Tuning a nanobody against a bacterial 2'-5' RNA ligase

The target was a 2'-5' RNA ligase from Bacillaceae, and the site on it was a stretch of beta strands bordered by loops. The binder was a 118-residue nanobody. Every complex described here was modeled, and every binding outcome was a prediction drawn from those models.

Target sequence: MYAIVGYFDEVTESKIVKLWEELWNTAITDYPYRRKGHRPHLTFSSFTEFNPDLLQEIEQLTSLYEAITLRFRLFGSFMKSDSFLLLPDPISMLTDLHQEIYSLQAAPSLYTPENWIPHMTIANHLNPDQQAAVQHLVKQRLDPFSGTLSKIALIQITEPAVIELQISTI

Starting nanobody: EVQLVESGGGLVQPGGSLTLSCAASGSSIRDVDMAWYRQAPGKKRELVAGISTRGSTDYADSVKGRFTISRDNAKNSVYLQMNSLRAEDTAVYYCAVRDWELDQPQHWGQGTLVTVSS

Predicted structure:
């Protein structure tokens, strides 16, 4: 499995990593640590294969963008999922970037322009008690914040690791 | 692009057994979670069984103890063993790749029909 993801600046990433450490230390969930190299991210697209030209095309695309500031003040889950998500306020720059990525590499239904809902996954595969505990902790630890998307990466998702094939700074 | 082809569907009597196969081509399934879904006429497509890259399985409550999902990465294939079949198991069965983050289906096969006649 491959994905095109956005990574955040150090300040934003550290904020989420601190939350992940507390989820681990309080035995709520180990989800963030199941894959070595797993980082806080926003997924633009996911796919099983790609044309090798994609690497250069992503690099060229990212050279046209600057870092994107996202406001996070909403949490939720997809109705058929066991996840806990932070949702950014909609901004056109983020939707435009997603559409450009889609033009380079067609993606399955979840990542089409009409279906894509941008989000940051805090945890997944949660039973109901874990989901309630994650929500409680998030309400206690996080105020609404601005996060800076500063990198676009092509990653390979394996068990047990995330492999960063290419990272481009915006 | 991964292509998924289901086979092994057919007509079977209640209490019977059937094995479905999903052959993947174009990409390896080694590093992806896989699932079987089904859709009965007039109903939403529903999860039947899932299998992770490491072989962990999950099942819909309606099929637990009767159905078994398995994978053979060397053959690039996924299987669904269906036992103690019931009329309500009548559906088109789909093999799918699951999204790594959302556990939602991303890529679908064309489906294979299973009919359990009373």
């Amino acid at each position: 499995m491959y994905a095109i993801v956005g990574y955040f600046d150090e300040v934003t990433e550290s904020k989420i990593v601190k939350l992940w450490e507390e989820l681990w230390n309080t035995a709520i969930t180990d989800y963030p640590y199941r894959r070595k190299g797993h980082r806080p991210h926003l997924t633009f697209s996911s796919f099983t294969e790609f044309n090798p030209d994609l690497l250069q095309e992503i690099e060229q695309l990212t050279s046209l963008y600057e870092a994107i500031t996202l406001r996070f003040r909403l949490f939720g889950s997809f109705m058929k999922s066991d996840s806990f998500l932070l949702l950014p306020d909609p901004i056109s720059m983020l939707t435009d970037l997603h559409q450009e990525i889609y033009s380079l590499q067609a993606a399955p239904s979840l990542y089409t322009p009409e279906n894509w809902i941008p989000h940051m996954t805090i945890a997944n595969h949660l039973n109901p008690d874990q989901q309630a505990a994650v929500q409680h902790l998030v309400k206690q630890r996080l105020d609404p914040f601005s996060g800076t998307l500063s990198k676009i990466a092509l990653i390979q998702i394996t068990e047990p690791a995330v492999i960063e094939l290419q990272i481009s700074t915006i | 692009e991964v292509q998924l082809v289901e086979s092994g569907g057919g007509l079977v009597q209640p209490g019977g057994s059937l094995t479905l196969s999903c052959a993947a081509s174009g990409s390896s399934i080694r590093d992806v979670d896989m699932a079987w879904y089904r859709q009965a006429p007039g109903k939403k497509r529903e999860l039947v069984a899932g299998i992770s890259t490491r072989g962990s399985t999950d099942y819909a409550d309606s099929v637990k103890g009767r159905f078994t999902i398995s994978r053979d990465n060397a053959k690039n294939s996924v299987y669904l063993q269906m036992n103690s079949l019931r009329a309500e198991d009548t559906a088109v069965y789909y093999c799918a790749v699951r999204d790594w983050e959302l556990d939602q289906p991303q890529h679908w096969g064309q489906g294979t029909l299973v009919t359990v006649s009373s």

Residues are numbered sequentially along each chain, without an antibody numbering scheme. The target's strands presented M1, H41, T43, S46, T121, I155, I157 and T158, while its loops added hydrophobic residues such as F78, P108, L110 and Y111 and the acidic E49 and E159. The nanobody made most of its contacts through CDR3, where W100 lay against target M1, H41, I155 and I157, and E101 hydrogen-bonded to target H41, T43 and T121. Each round tested a mutation on the working design, meaning the best variant up to that point.

Round 1 tested Q106->L in CDR3. The glutamine had hydrogen-bonded to the backbone of target S46 and rested against P108. Computed binding went up, and the mutation entered the working design. Leucine gave up the hydrogen bond but packed against target M1, S46, P108 and Y111. This broader nonpolar contact probably outweighed both the lost bond and the loss of contact between binder H107 and target P108.

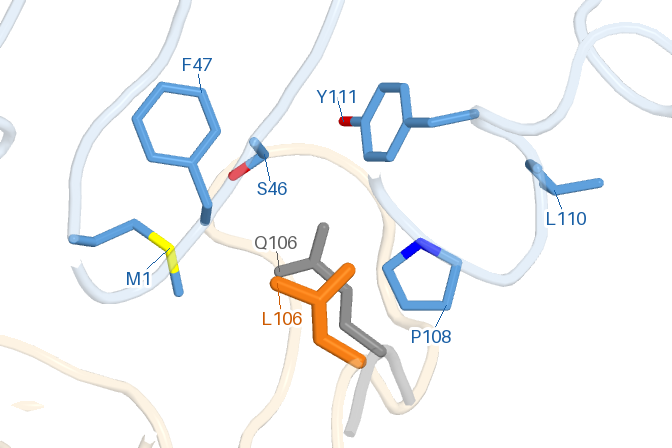
Q106->L, with the old side chain in gray, the new one in orange, and target residues including M1, S46, P108 and Y111 in blue. In every panel, a dashed line is a polar contact in that particular model; the discussion ignores those that don't recur across predictions.

Round 2 tried D99->F in CDR3, where the aspartate hydrogen-bonded to target S46 and Y111 and also leaned on Y111. The variant was a far poorer predicted binder and was set aside. It could not be placed reliably on the target, but a bulky ring unable to accept those hydrogen bonds was a plausible cause.

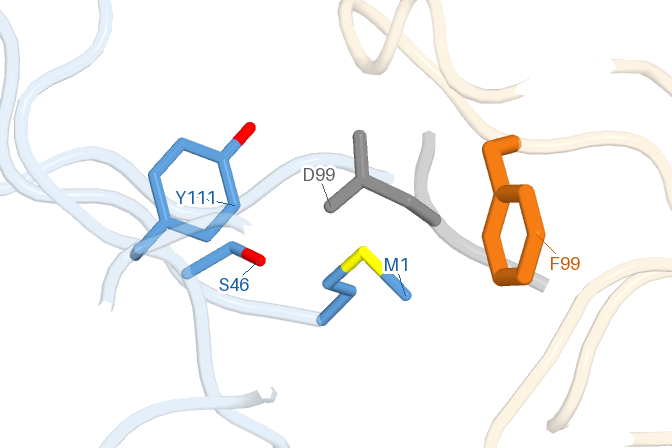
D99->F beside target M1, S46 and Y111.

In round 3, D99->V replaced the same partner of target S46 and Y111. The predicted effect was strongly negative, so D99 stayed. Again the model gave no dependable binding arrangement. Since valine is close to aspartate in size, the two results together suggested that the polar group mattered, beyond any question of bulk.

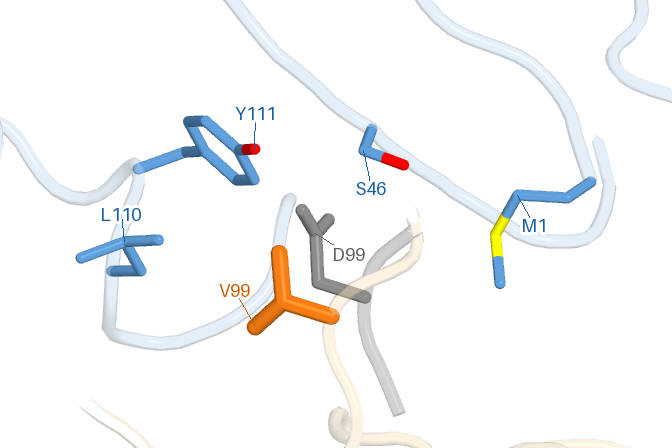
D99->V with target M1, S46, L110 and Y111.

Round 4 made L106->Y, changing the leucine that lay among target M1, S46, P108 and Y111. Computed binding went down sharply, and leucine was retained. The modeled complex was too uncertain to show new contacts, though a space that accommodated glutamine and leucine may have been too tight for a rigid ring.

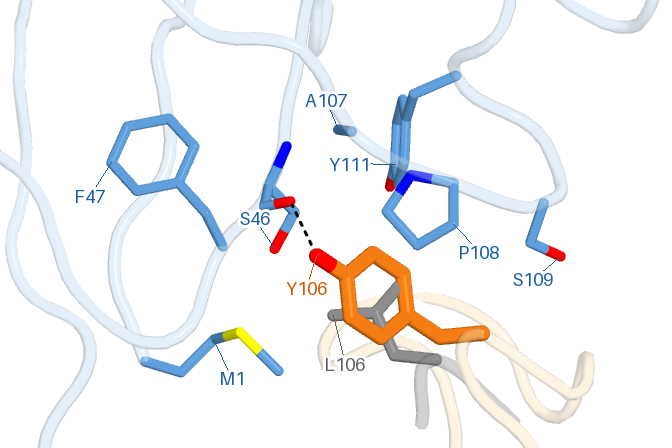
L106->Y near target M1, S46, F47, P108 and Y111.

Round 5 moved to CDR1 with D31->M. The aspartate sat against target T158 and hydrogen-bonded to the backbone of E159. This variant was predicted to bind worse and was dropped. Methionine still touched T158 but lacked the bond, and binder R54 lost its own bond to the backbone of target R34. Those polar losses likely accounted for the decline.

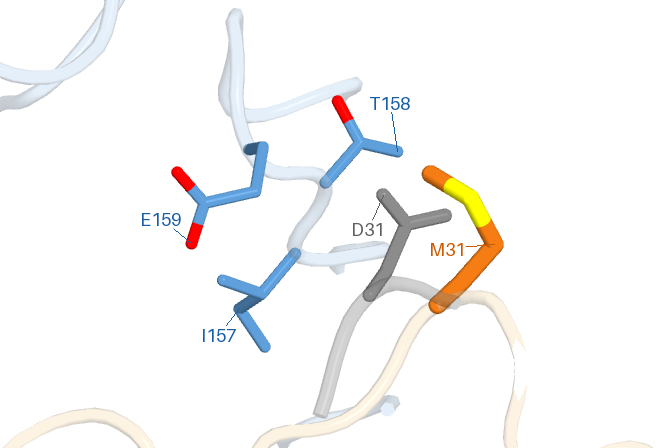
D31->M next to target I157, T158 and E159.

Round 6 introduced R98->Y at a CDR3 residue that only grazed target M1. The predicted effect was large and negative, and arginine remained. No trustworthy complex emerged, and so faint an original contact did not explain the result. The arginine may have helped to hold CDR3 in shape.

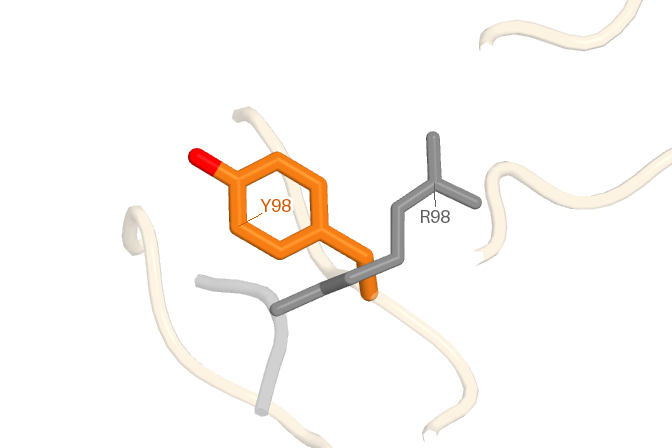
R98->Y, with no target residue near enough to be drawn.

In round 7, L102->G removed a CDR3 side chain that touched target F78, L110 and Y111. The variant was predicted to bind far worse and was discarded. Its position on the target was unresolved. Glycine offers no side chain for packing and makes a loop more flexible, and either could have contributed.

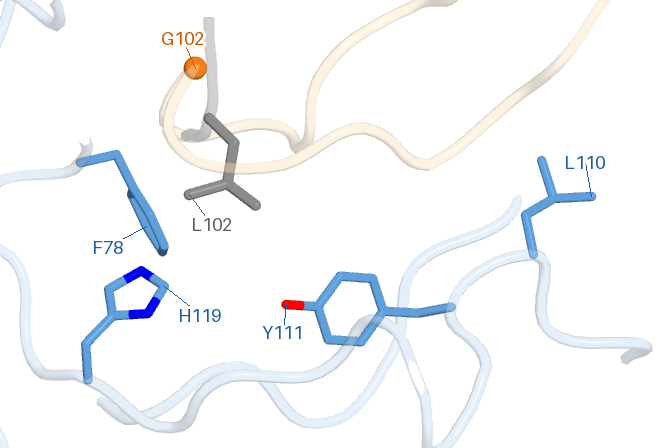
L102->G among target F78, L110, Y111 and H119.

Round 8 tested L102->F on the same leucine, still facing target F78, L110 and Y111. Computed binding went down, leaving the working design unchanged. Phenylalanine kept the contacts with F78 and L110 but traded Y111 for target H119. A larger hydrophobic group apparently fitted this patch less comfortably.

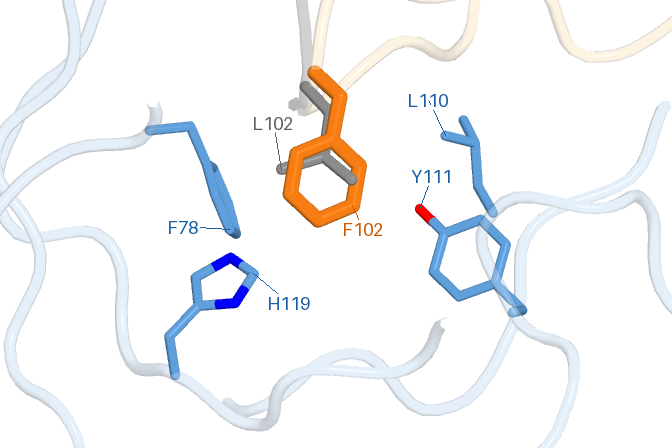
L102->F with target F78, L110, Y111 and H119.

Round 9 applied L102->T to that leucine and its contacts with target F78, L110 and Y111. The result was a better predicted binder, which became the working design. Threonine touched only L110, so the contacts alone did not explain the gain. Taken with glycine and phenylalanine, it suggested that the position needed a side chain but suited a small, partly polar one.

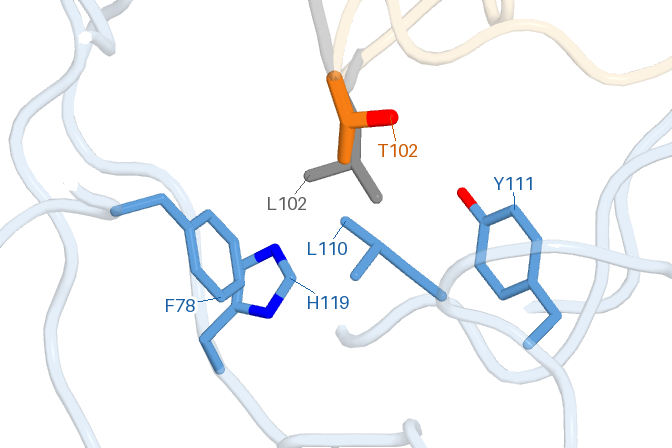
L102->T facing target F78, L110, Y111 and H119.

Round 10 repeated L106->Y, now with T102 in the binder. The leucine still contacted target M1, S46, P108 and Y111. Once more the variant was a much poorer predicted binder and was not kept. It again lacked a reliable placement, implying that the change at 102 had not made tyrosine easier to accommodate.

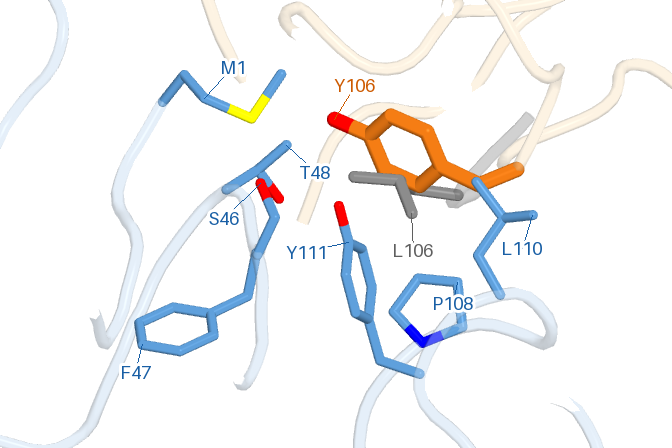
L106->Y amid target M1, S46, T48, P108 and Y111.

Round 11 turned to CDR2 with R54->N. The arginine lay against target E159 and formed a salt bridge with it. Predicted binding was about the same, and R54 stayed. Asparagine scarcely reached E159, while binder E1 gained a hydrogen bond to the backbone of target T48, which may have offset the lost charge pair.

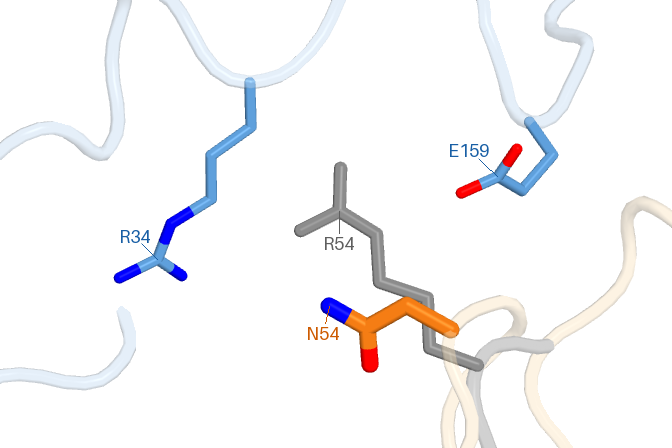
R54->N near target R34 and E159.

Round 12 made G26->S in CDR1, where glycine had only marginal contact with target E49. The predicted effect was positive, and serine was carried forward. It hydrogen-bonded to E49, while binder E1 gained packing against target F47 and T48 and a bond to the T48 backbone. A small hydroxyl suits a carboxylate partner, and it may also have helped the nanobody's N-terminus settle onto the target.

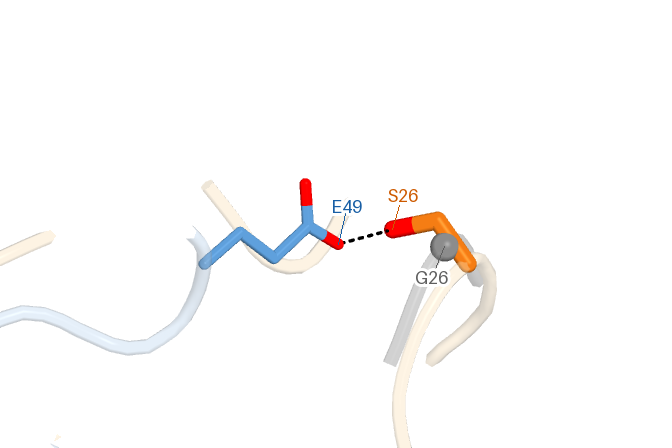
G26->S beside target E49.

In round 13 the mutation was V32->W, at a CDR1 valine that by then just brushed target M1. Computed binding held roughly level, so valine was retained. Tryptophan packed against target M1 and T48, but binder E1 lost its packing with F47 and T48 and its bond to the T48 backbone, and came close to the like-charged target E49. The gains and losses seemed to cancel.

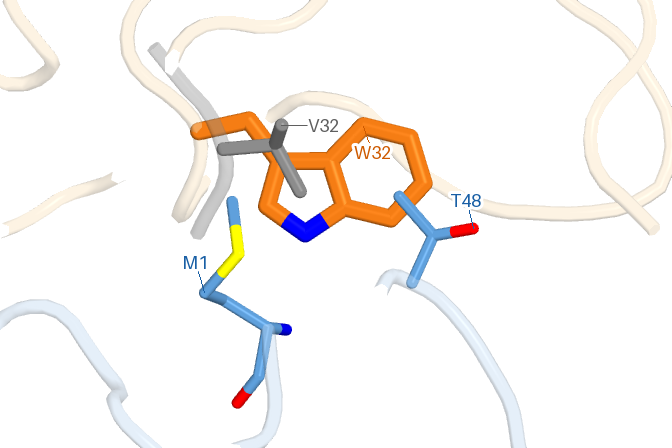
V32->W with target M1 and T48.

Round 14 tried D31->T on the aspartate that touched target T158 and bonded to the E159 backbone. The variant was predicted to bind worse and was left behind. Threonine merely skimmed target M1 and I157. Binder T53 picked up contact with E159, but binder E1 lost its packing and S26 its bond to target E49. Losing the aspartate's hold probably shifted CDR1.

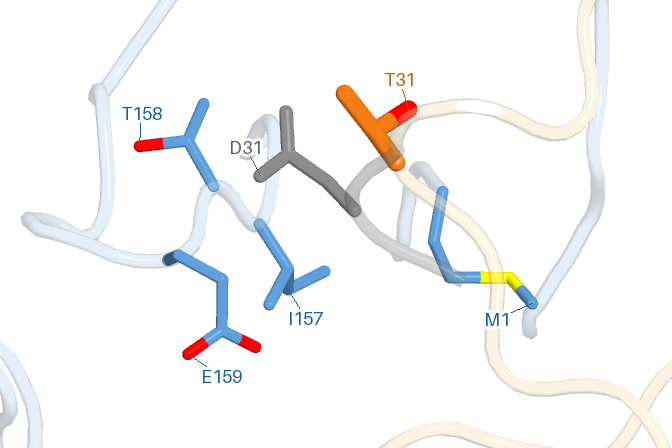
D31->T near target M1, I157, T158 and E159.

Round 15 tested D103->G in CDR3, where the aspartate hydrogen-bonded to target H125. Computed binding went down, and D103 stayed. Glycine made no lasting contact with the target. Binder E101 gained packing against target T121, and binder P105 a backbone bond to target S109, but these apparently could not repay the lost bond or a looser loop.

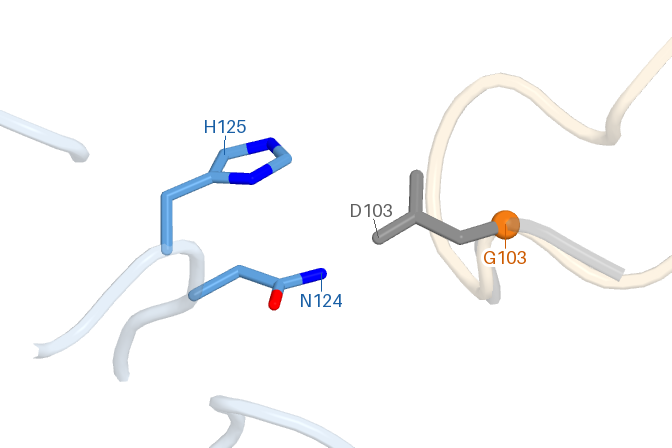
D103->G next to target N124 and H125.

Round 16 brought D31->Y to the aspartate that contacted target T158 and the E159 backbone. The predicted effect was negative, so the working design stood. Tyrosine rested on T158 without the hydrogen bond. The gains at binder E101 and P105 from the previous round reappeared, but binder E1 and S27 lost bonds to target E49. All three replacements lacked the bond to the E159 backbone, making that the likeliest shared cause.

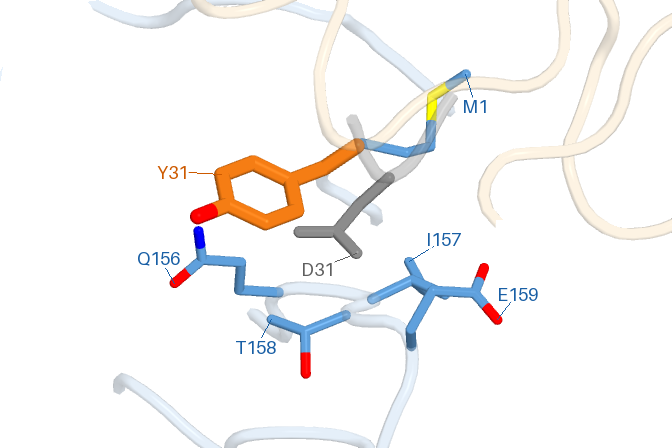
D31->Y beside target M1, I157, T158 and E159.

Round 17 made T102->I, replacing the threonine that lay against target L110. Computed binding went down steeply, and threonine was kept. Isoleucine contacted target F78 instead, while binder E1 lost its contact with target F47, and binder S26 and S27 lost contacts with target E49. Both side chains branch at the beta carbon, so threonine's advantage more likely came from its smaller size or its hydroxyl than from branching.

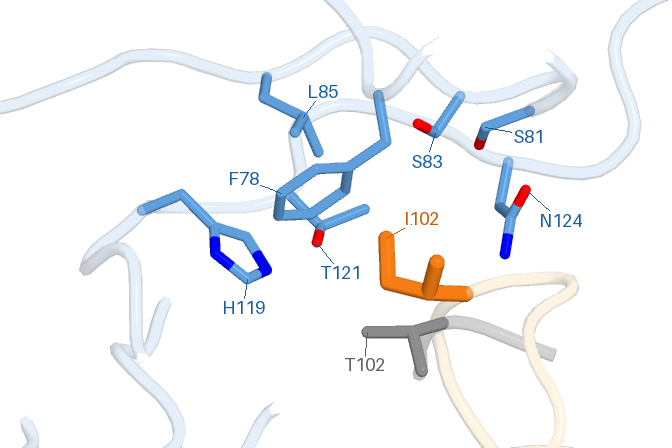
T102->I among target F78, L85, H119, T121 and N124.

Round 18 tested R54->Q. The arginine packed and formed a salt bridge with target E159, and it hydrogen-bonded to the backbone of target R34. The variant was a poorer predicted binder and was not adopted. Glutamine touched and hydrogen-bonded to E159 but had neither the charge pair nor the R34 bond. Asparagine had been tolerated in an earlier design that lacked the R34 bond, so arginine's value may have depended on context.

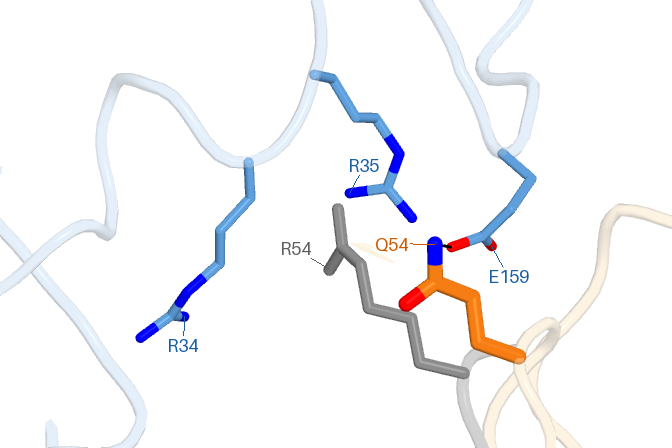
R54->Q with target R34, R35 and E159.

The best design overall carried G26->S, L102->T and Q106->L. It was predicted to bind far better than the start, and its interface was modeled with moderate confidence.

Final nanobody: EVQLVESGGGLVQPGGSLTLSCAASSSSIRDVDMAWYRQAPGKKRELVAGISTRGSTDYADSVKGRFTISRDNAKNSVYLQMNSLRAEDTAVYYCAVRDWETDQPLHWGQGTLVTVSS

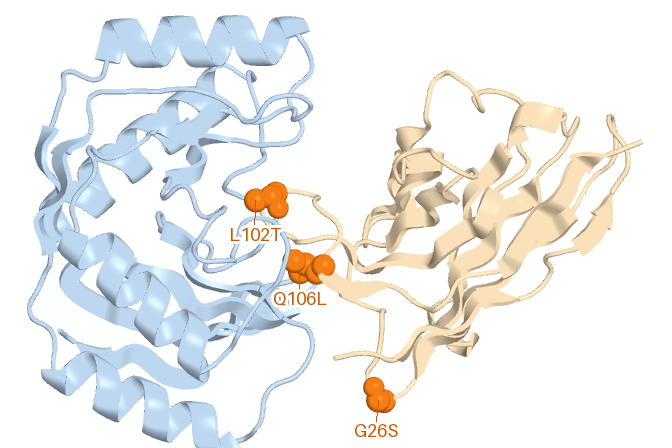
The whole final complex, with the target in pale blue, the binder in pale orange, and the side chains that differ from the start as orange spheres.

Against this target, the predictions favored a CDR3 that combined polar anchors with closely sized packing residues. Aspartate was preferred at binder position 99, bonding to target S46 and Y111, and at 103, bonding to target H125. Position 106 did best with leucine against target M1, P108 and Y111, and position 102 with the small, polar threonine beside target L110. Binder W100 and E101 engaged the target's strands in both the starting and final models, but neither was mutated, so their importance was inferred from contacts alone.

Around that core, the predictions favored polar partners for the target's acidic loops: serine at binder position 26 for target E49, aspartate at 31 for the backbone of target E159, and, less firmly, arginine at 54 for the E159 side chain. The changes most harmful to predicted binding were hydrophobic residues at 99, tyrosine at 98 or 106, and glycine or isoleucine at 102. Replacing D31 or putting glycine at 103 also lowered it, and no added aromatic ring raised it at any position tried.